The target, UPF0122 protein AB8B22_01685, had the sequence: MNKLEKLEDFLRHSILFLYYGELFSKKQREYLELYFEENSSFSEIAKKYKITRQAVYDNIKRGIKQLDEYEEKLKIFEKEKELKNKLLFLKSNFTLENLEKIIKEFDYDENLE

The starting binder, a nanobody (VHH), had the sequence: QVQLQESGGGLVQAGGSLRLSCAASGFIFSSSIMGWYRQAPGKEREFVAWILSNGNTHYADSVKGRFTISRDNAKNTVYLQMNSLKPEDTAVYYCARGVFDGNKLIYYWGQGTQVTVSS

Here is the predicted structure of the unmutated complex.
């Protein structure tokens, strides 16, 4: 259809929108919600808001760029995945030493007595 | 070990319905990205549907409005309800788990279940 992206990129940005959607202005977020969560085409969105298809395209393109910038700087999705993997490892290989190693990764200066 | 086991495939007449199930194990299902792909003979495997951990869904245009993906986190199971089936829907349907490694989507596949739609 009129999608801006390959399927895998679309899925990744849909996931990033879960983490970062609240950072957008209300108007920008509404466009991205229709695009990612409702699977709406650019033409359907344009008809709904009575604007050009090009204006929709431009808005969504900016939103996608901003999602990538947020993840590049904040890395919330990446860090949650890494933490999940460490916790699964700990579940299968529990020692106090392994737990302490994970704890130290979160704090630069913490006295855990 | 990740394990995905599909069931519910079969032979159905055009216009009919089928519901596929995929039982999952070996990972944290409730936080997972799950989907369905299909592959007709001589064609590339193609996307059918995704469901994200929060329940948000995405569909290929060819199935939108006819197919519904859903999940039951208590049973570690993802479903594909297929309505208004067409001969073009004939394929082996694969359950998939997606995991991102950076920007790259890594897939874990089930064995597949055959769906045949006769005219």
């Amino acid at each position: 259809m009129n999608k801006l992206e390959k399927l895998e990129d679309f899925l990744r940005h849909s996931i990033l929108f879960l983490y970062y959607g609240e950072l957008f202005s209300k108007k920008q977020r509404e466009y991205l919600e229709l695009y990612f969560e409702e699977n709406s085409s650019f033409s359907e969105i344009a008809k709904k808001y009575k604007i050009t298809r090009q204006a929709v395209y431009d808005n969504i393109k900016r939103g996608i760029k901003q999602l990538d910038e947020y993840e590049e700087k904040l890395k919330i999705f990446e860090k949650e995945k890494e933490l999940k993997n460490k916790l699964l490892f700990l579940k299968s290989n529990f020692t106090l030493e392994n737990l302490e190693k994970i704890i130290k990764e979160f704090d630069y200066d913490e006295n855990l007595e | 070990q990740v394990q995905l086991q599909e069931s519910g495939g079969g032979l159905v007449q055009a216009g009919g319905s089928l519901r596929l199930s995929c039982a999952a194990s070996g990972f944290i299902f409730s936080s997972s990205i799950m989907g369905w792909y299909r592959q007709a003979p001589g064609k590339e495997r193609e996307f059918v549907a995704w469901i994200l951990s929060n329940g948000n869904t995405h569909y290929a245009d060819s199935v939108k409005g006819r197919f519904t993906i859903s999940r039951d986190n208590a049973k570690n199971t993802v479903y594909l309800q297929m309505n208004s089936l067409k001969p073009e829907d004939t394929a082996v349907y694969y359950c998939a788990r997606g995991v991102f490694d950076g920007n790259k989507l890594i897939y874990y596949w089930g064995q597949g279940t055959q769906v045949t739609v006769s005219s």

The site was largely helical. It offered the hydrophobic target residues L7, F10, L11, I15, L18, F77 and L88 among the charged E8, R12, E37, K81 and K84. The binder, numbered sequentially and not by an antibody scheme, met it with all three CDR loops. CDR1 lay against target L11, I15, K84 and L88, CDR2 covered the stretch from F10 to L18 and reached E37, and CDR3 spanned the surface from E8 and R12 to F77 and K81.

All structures and outcomes here came from computational predictions assessed at the interface, not from measurements. Each mutant was built on the best design so far, the incumbent, and its mutations were kept only if it took that design's place.

The first mutant was N56V/N103K. Binder N56, in CDR2, had rested against target E37 and hydrogen-bonded to it, while N103, in CDR3, had done the same with target R12. The binder bearing both mutations was predicted to stick better than the starting design, and it became the incumbent. V56 and K103 kept the same partners without the hydrogen bonds, and binder K64 lost its bond to the backbone of target N39. Those bonds were apparently dispensable, though the gain could not be assigned to either mutation.

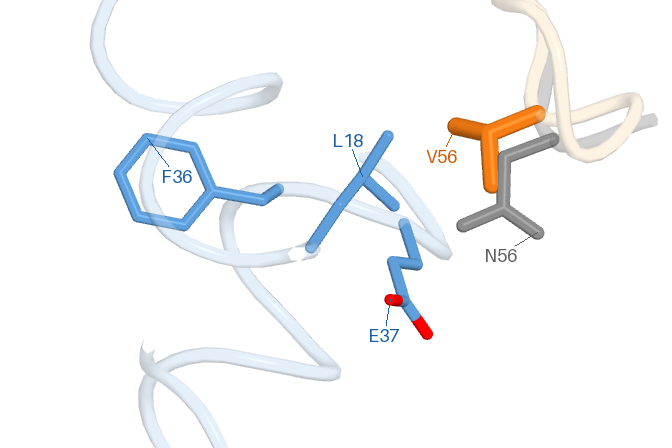
N56V near target L18, F36 and E37, with the old side chain in gray, the new one in orange and target residues in blue. Throughout, dashed lines are the polar contacts of just the one model drawn; the text counts only contacts that most of the models share.

Y107D replaced a CDR3 tyrosine that had hydrogen-bonded to target E8. When it was modeled, the complex was greatly destabilized, and the binder could no longer be placed reliably. Aspartate probably both removed the bond and brought a negative charge toward the glutamate.

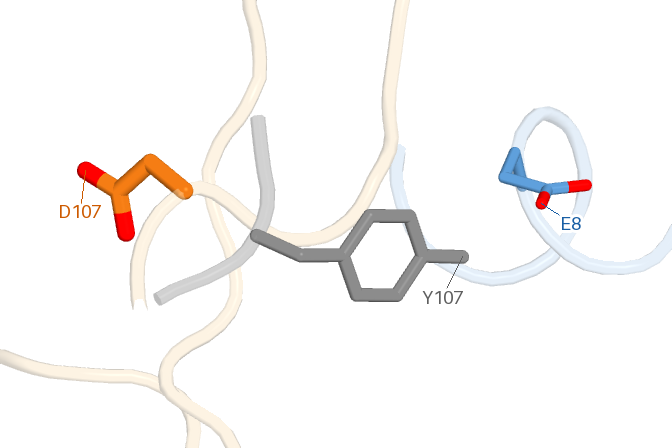
Y107D laid onto the incumbent's pose, beside target E8.

V56I/H58R altered CDR2, where V56 had touched target E37 and H58 had leaned on target F10. This variant was predicted to engage the target less strongly than the incumbent did. Both contacts persisted, and R58 hydrogen-bonded to target N39, but it also came close to target K3. Repulsion between the positive charges may have outweighed the new bond, although the larger I56 could have contributed.

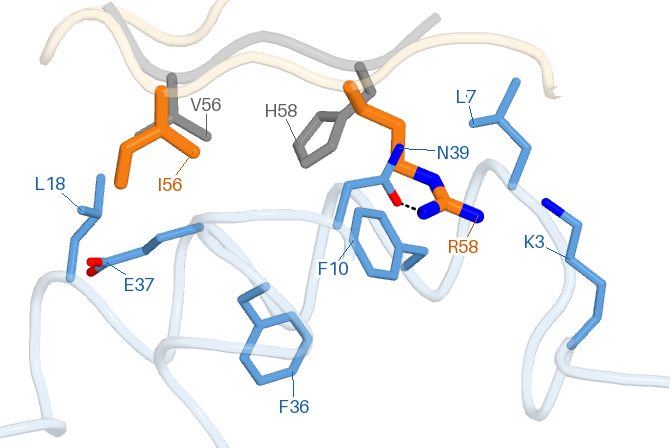
V56I and H58R among target K3, L7, F10, L18, F36, E37 and N39.

In I28R/D101A, the CDR1 isoleucine had lain against target K84, and the CDR3 aspartate had only grazed target K81. When the pair was introduced, predicted binding was weakened. R28 found no stable partner, and A101 remained at the margin of K81. Lost packing and a more positive surface facing the target's lysines were both plausible causes.

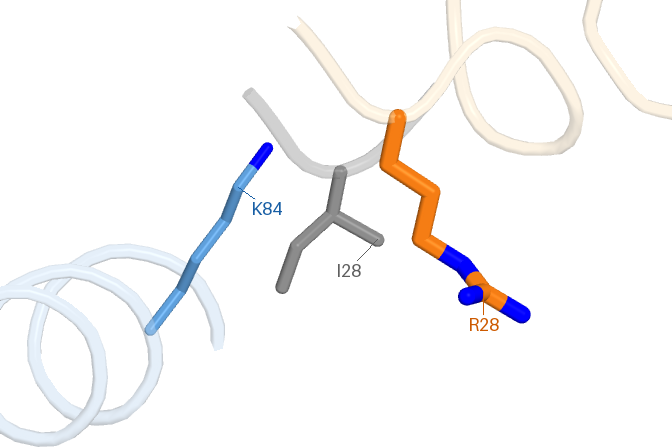
I28R beside target K84.

D101P changed that same aspartate, with its faint contact to target K81, on its own. The binder bearing it was predicted to stick far worse than the incumbent. Proline still brushed K81, but binder Y107 lost its hydrogen bond to target E8, and binder L52 drew away from target I15. Proline restricts the backbone and lacks an amide hydrogen, so it may have distorted CDR3.

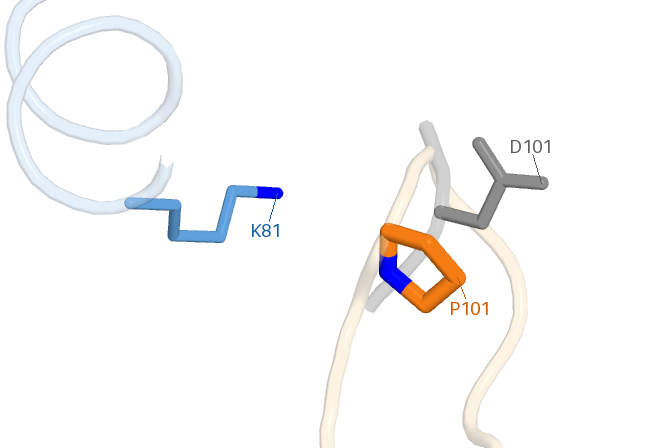
D101P beside target K81.

F100T replaced a CDR3 residue whose ring had nestled among target L11, R12, I15 and F77 while its backbone hydrogen-bonded to K81. The modeled complex was severely destabilized, and no trustworthy arrangement of the two chains emerged. Threonine was presumably too small and polar to fill the space left by the ring.

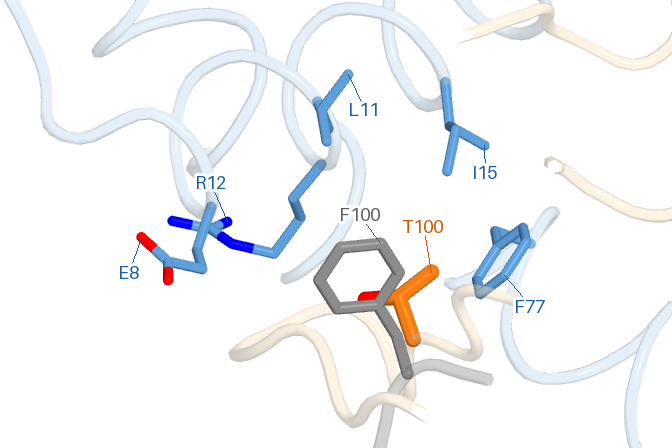
F100T with target E8, L11, R12, I15 and F77.

F27Y added a hydroxyl to a CDR1 ring that had just reached target L88. The variant was predicted to engage the target about as strongly as the incumbent did, and it was not kept. Y27 settled more fully on L88, and binder W50 gained contact with target L7. Extra packing at this edge of the site seemed to be worth little.

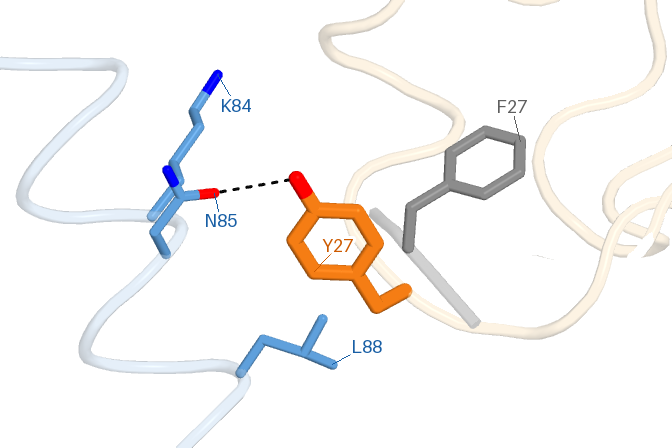
F27Y near target K84, N85 and L88.

N54S/K103G shortened two binder side chains, N54 of CDR2, which had touched target L18, and K103, which had lain along target R12. With these mutations introduced, computed binding was weakened. S54 still met L18, but G103 scarcely reached R12. Binder L52 also left target S14, while H58 gained a hydrogen bond to the backbone of target F36. The long lysine chain may have supplied useful packing despite its charge, though its loss was not tested alone.

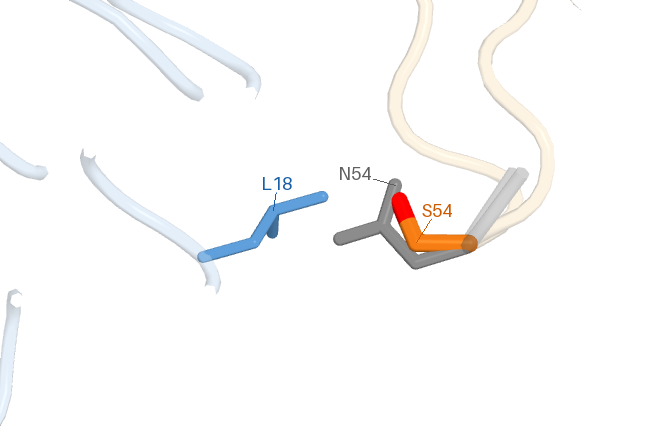
N54S beside target L18.

V99E/F100D put two acids into CDR3, where V99 had skimmed target K81 and F100 had sat among target L11, R12, I15 and F77. The binder bearing them was predicted to stick far worse than the incumbent. Both formed salt bridges, E99 with K81 and D100 with R12, but position 100 lost L11, I15 and its backbone bond to K81. As with threonine, the likely cost was the missing hydrophobic ring, for which charge pairing did not compensate.

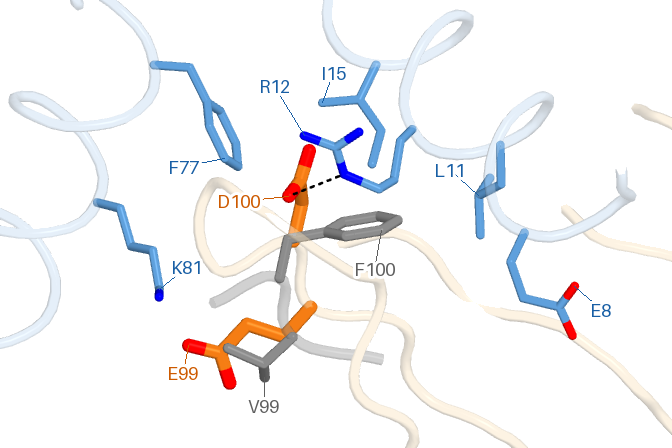
V99E and F100D among target E8, L11, R12, I15, F77 and K81.

I28V/G102V trimmed the isoleucine that had rested on target K84 and enlarged a CDR3 glycine in light contact with target R12 and K81. When the pair was modeled, the complex was destabilized. V28 gave up K84 for a glancing contact with target L88, and V102 gained nothing. Reduced CDR1 packing could explain this, as could the loss of glycine's backbone freedom.

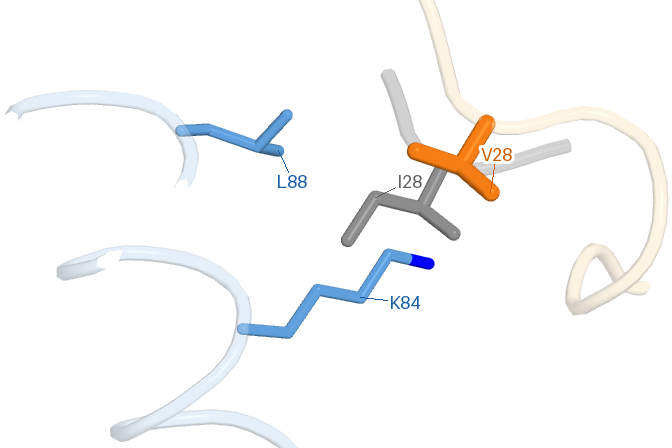
I28V near target K84 and L88.

D101R/Y107R placed arginines in CDR3, where D101 had bordered target K81 and Y107 had hydrogen-bonded to target E8. The variant was predicted to engage the target much less strongly than the incumbent did. Yet R107 formed a salt bridge with E8, R101 stayed peripheral, and binder K64 regained its bond to target N39. The contacts did not explain the loss, although a positive residue near K81 may have been unfavorable.

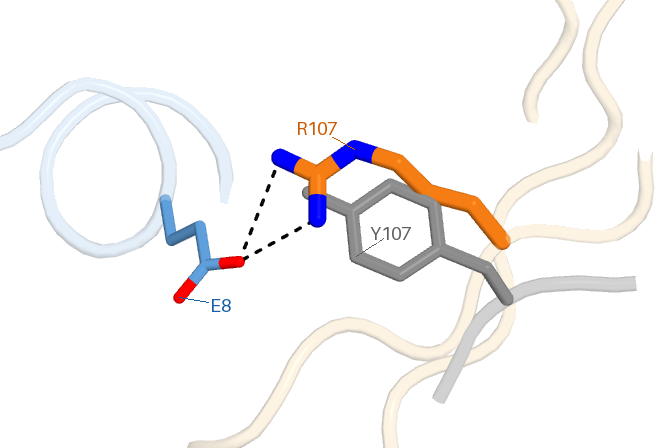
Y107R beside target E8.

L52A/L105T removed two binder leucines, L52 of CDR2, which had covered target L11, S14 and I15, and L105 of CDR3, which had pressed on target E8. When both mutations were introduced, predicted binding was sharply weakened, and the binder's position became uncertain. Stripping nonpolar surface from two loops probably undermined their hold on the same helix, but the share of each remained unknown.

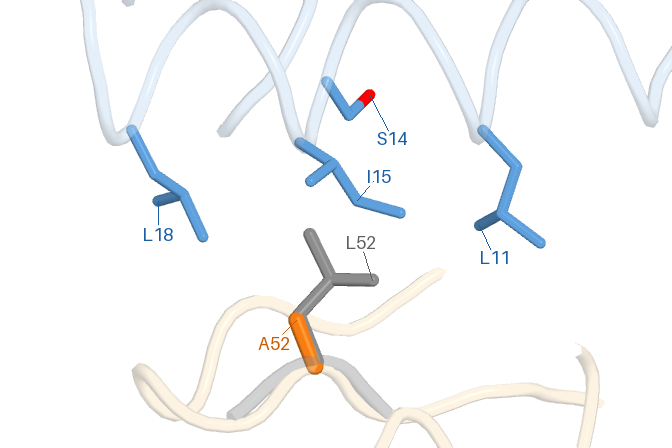
L52A laid onto the incumbent's pose, with target L11, S14, I15 and L18.

V56R/H58Y returned to the CDR2 residues that had contacted target E37 and F10, respectively. The binder bearing this pair was predicted to stick worse than the incumbent. R56 made a salt bridge with E37, while Y58 touched target F10 and L11 and hydrogen-bonded to S14 and the backbone of F36. These richer contacts did not account for the result. Perhaps removing water from the polar groups cost more than their bonds returned.

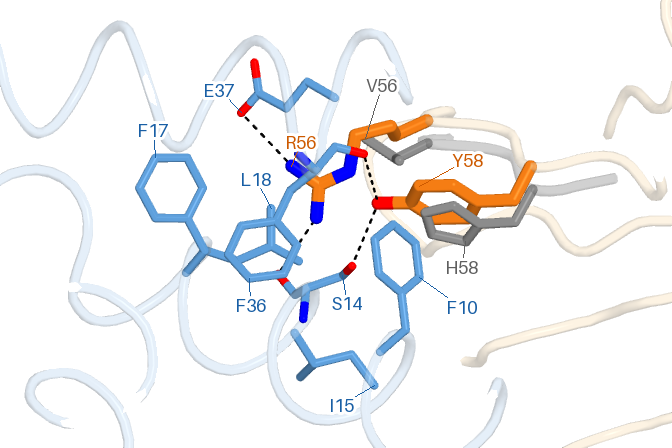
V56R and H58Y among target F10, S14, I15, F17, L18, F36 and E37.

In W50L/K103Q, the CDR2 tryptophan had lain on target L11 and the CDR3 lysine on target R12. The modeled complex was strongly destabilized. Both replacements kept their partners, and the backbone of binder L105 gained a bond to target E8, but binder L52 lost target S14 and I15, and Y107 lost its bond to E8. The broad tryptophan ring may have braced the surrounding interface, though the glutamine could not be excluded as a cause.

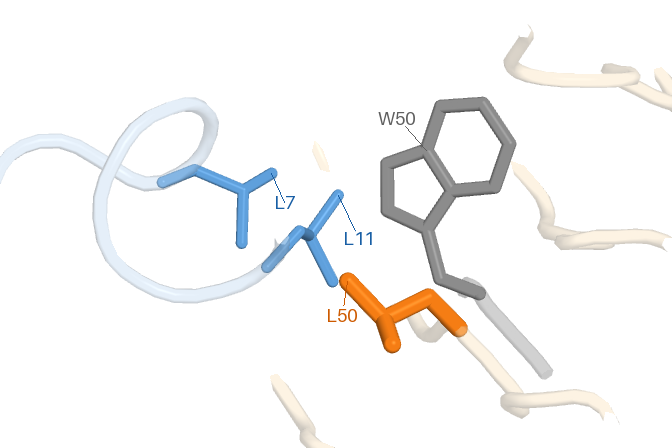
W50L near target L7 and L11.

F27W/V56Y enlarged binder F27, which had grazed target L88, and V56, which had rested on target E37. This variant was predicted to engage the target less strongly than the incumbent did. W27 reached target L87 and L88, and Y56 hydrogen-bonded to E37. Within CDR1, F29 and S30 took up contacts with target K84 as I28 released it. That rearrangement may have carried a cost, but the contacts alone gave no clear reason.

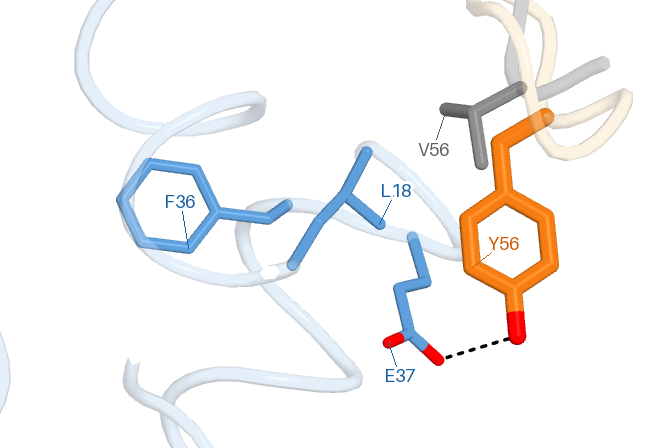
V56Y near target L18, F36 and E37.

H58V exchanged the CDR2 histidine lying on target F10 for a small, branched side chain. When it was introduced, predicted binding was improved, and this mutant became the incumbent. V58 contacted target M1 as well as F10. Binder W50 reached target L7 and binder D61 bonded to the backbone of M1, although L52 lost target I15. A compact nonpolar residue probably suited this hydrophobic patch, consistent with the poorer showing of the pairs containing arginine or tyrosine here.

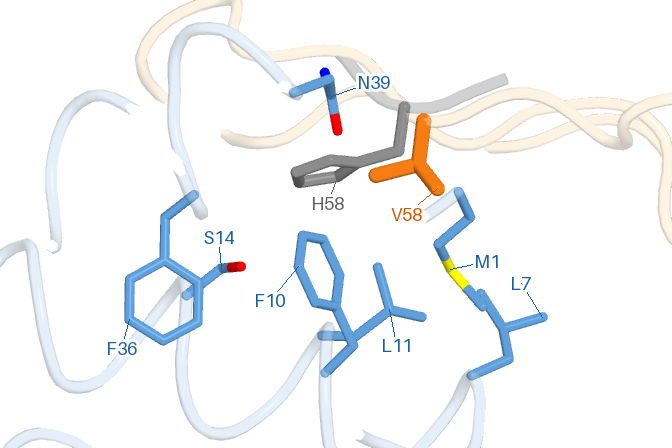
H58V among target M1, L7, F10, L11, S14, F36 and N39.

I33L/S53P changed I33 of CDR1, by then resting on target I15, and S53 of CDR2, which had hardly reached target L18. The binder bearing both was predicted to stick better than the incumbent and replaced it. L33 lay against target L11 instead, and P53 made firm contact with L18, while the backbone of binder T57 lost a hydrogen bond to target N39. Proline may have added nonpolar surface and steadied the loop, or leucine may have fitted better.

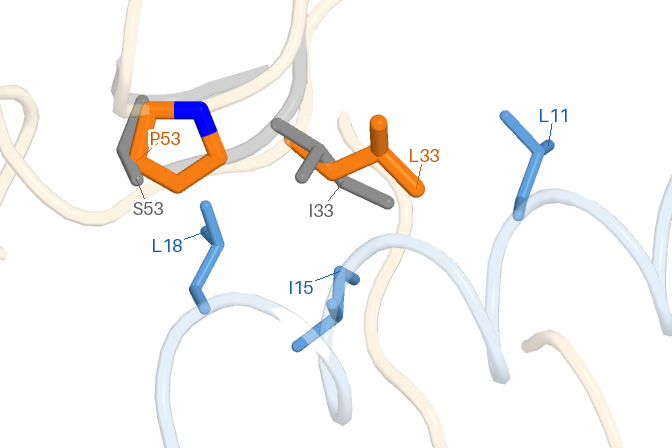
I33L and S53P with target L11, I15 and L18.

L33I/N54Y restored isoleucine where binder L33 had touched target L11 and placed a ring where N54 had touched target L18. When the pair was modeled, the complex was destabilized. Binder I33 and L52 returned to target I15, and Y54 met L18, but P53 lost L18 and F100 lost contact with target E8. Tyrosine may have displaced the proline, although the reversion could equally have been responsible.

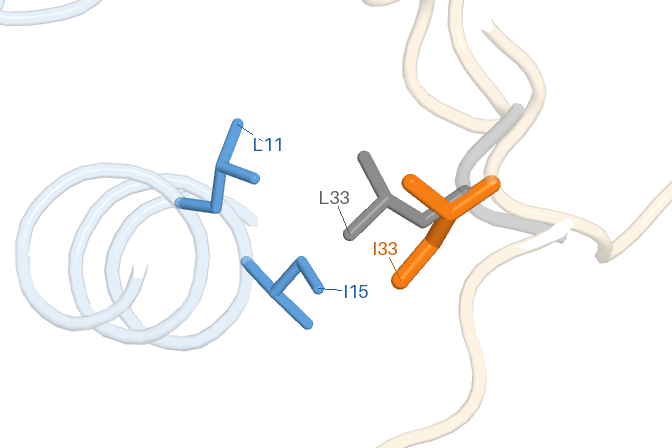
L33I near target L11 and I15.

The best design overall thus carried I33L/S53P/N56V/H58V/N103K. It was predicted to bind far better than the starting nanobody, and its interface was modeled with confidence.

Its sequence was: QVQLQESGGGLVQAGGSLRLSCAASGFIFSSSLMGWYRQAPGKEREFVAWILPNGVTVYADSVKGRFTISRDNAKNTVYLQMNSLKPEDTAVYYCARGVFDGKKLIYYWGQGTQVTVSS

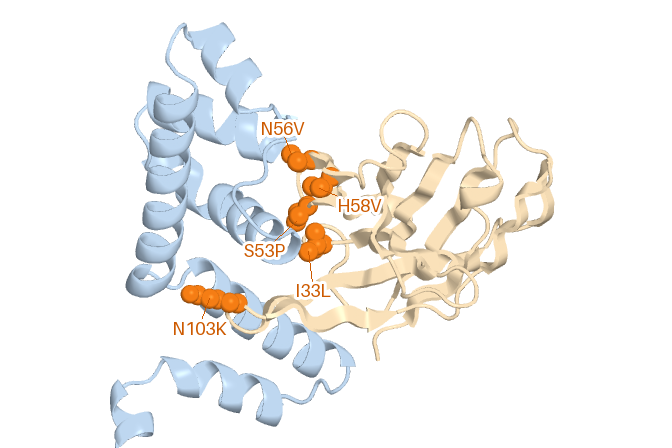
The final complex, with the target in pale blue, the binder in pale orange and side chains that differ from the start as orange spheres.

Taken together, the predictions favored close nonpolar packing on the target helix running from L7 to L18. The clearest requirements lay in the binder's CDR3: a hydrophobic ring at 100, set among target L11, R12, I15 and F77, and tyrosine at 107, bonded to target E8. A small nonpolar residue was preferred at 58, against target F10. Paired mutations suggested, less directly, keeping the binder's bulky W50, L52 and L105 on that helix, I28 by target K84 and L88, and a long side chain at 103 along target R12. They also supported binder L33 and P53 against target L11 and L18, and V56 beside target E37.

The predictions disfavored small polar or acidic residues at binder position 100, aspartate at 107 and proline at 101, and every pair that enlarged V56 or H58 fared worse. New salt bridges appeared only in mutants predicted to bind more weakly, so the charges around this site were a poorer guide than the shape of its hydrophobic surface.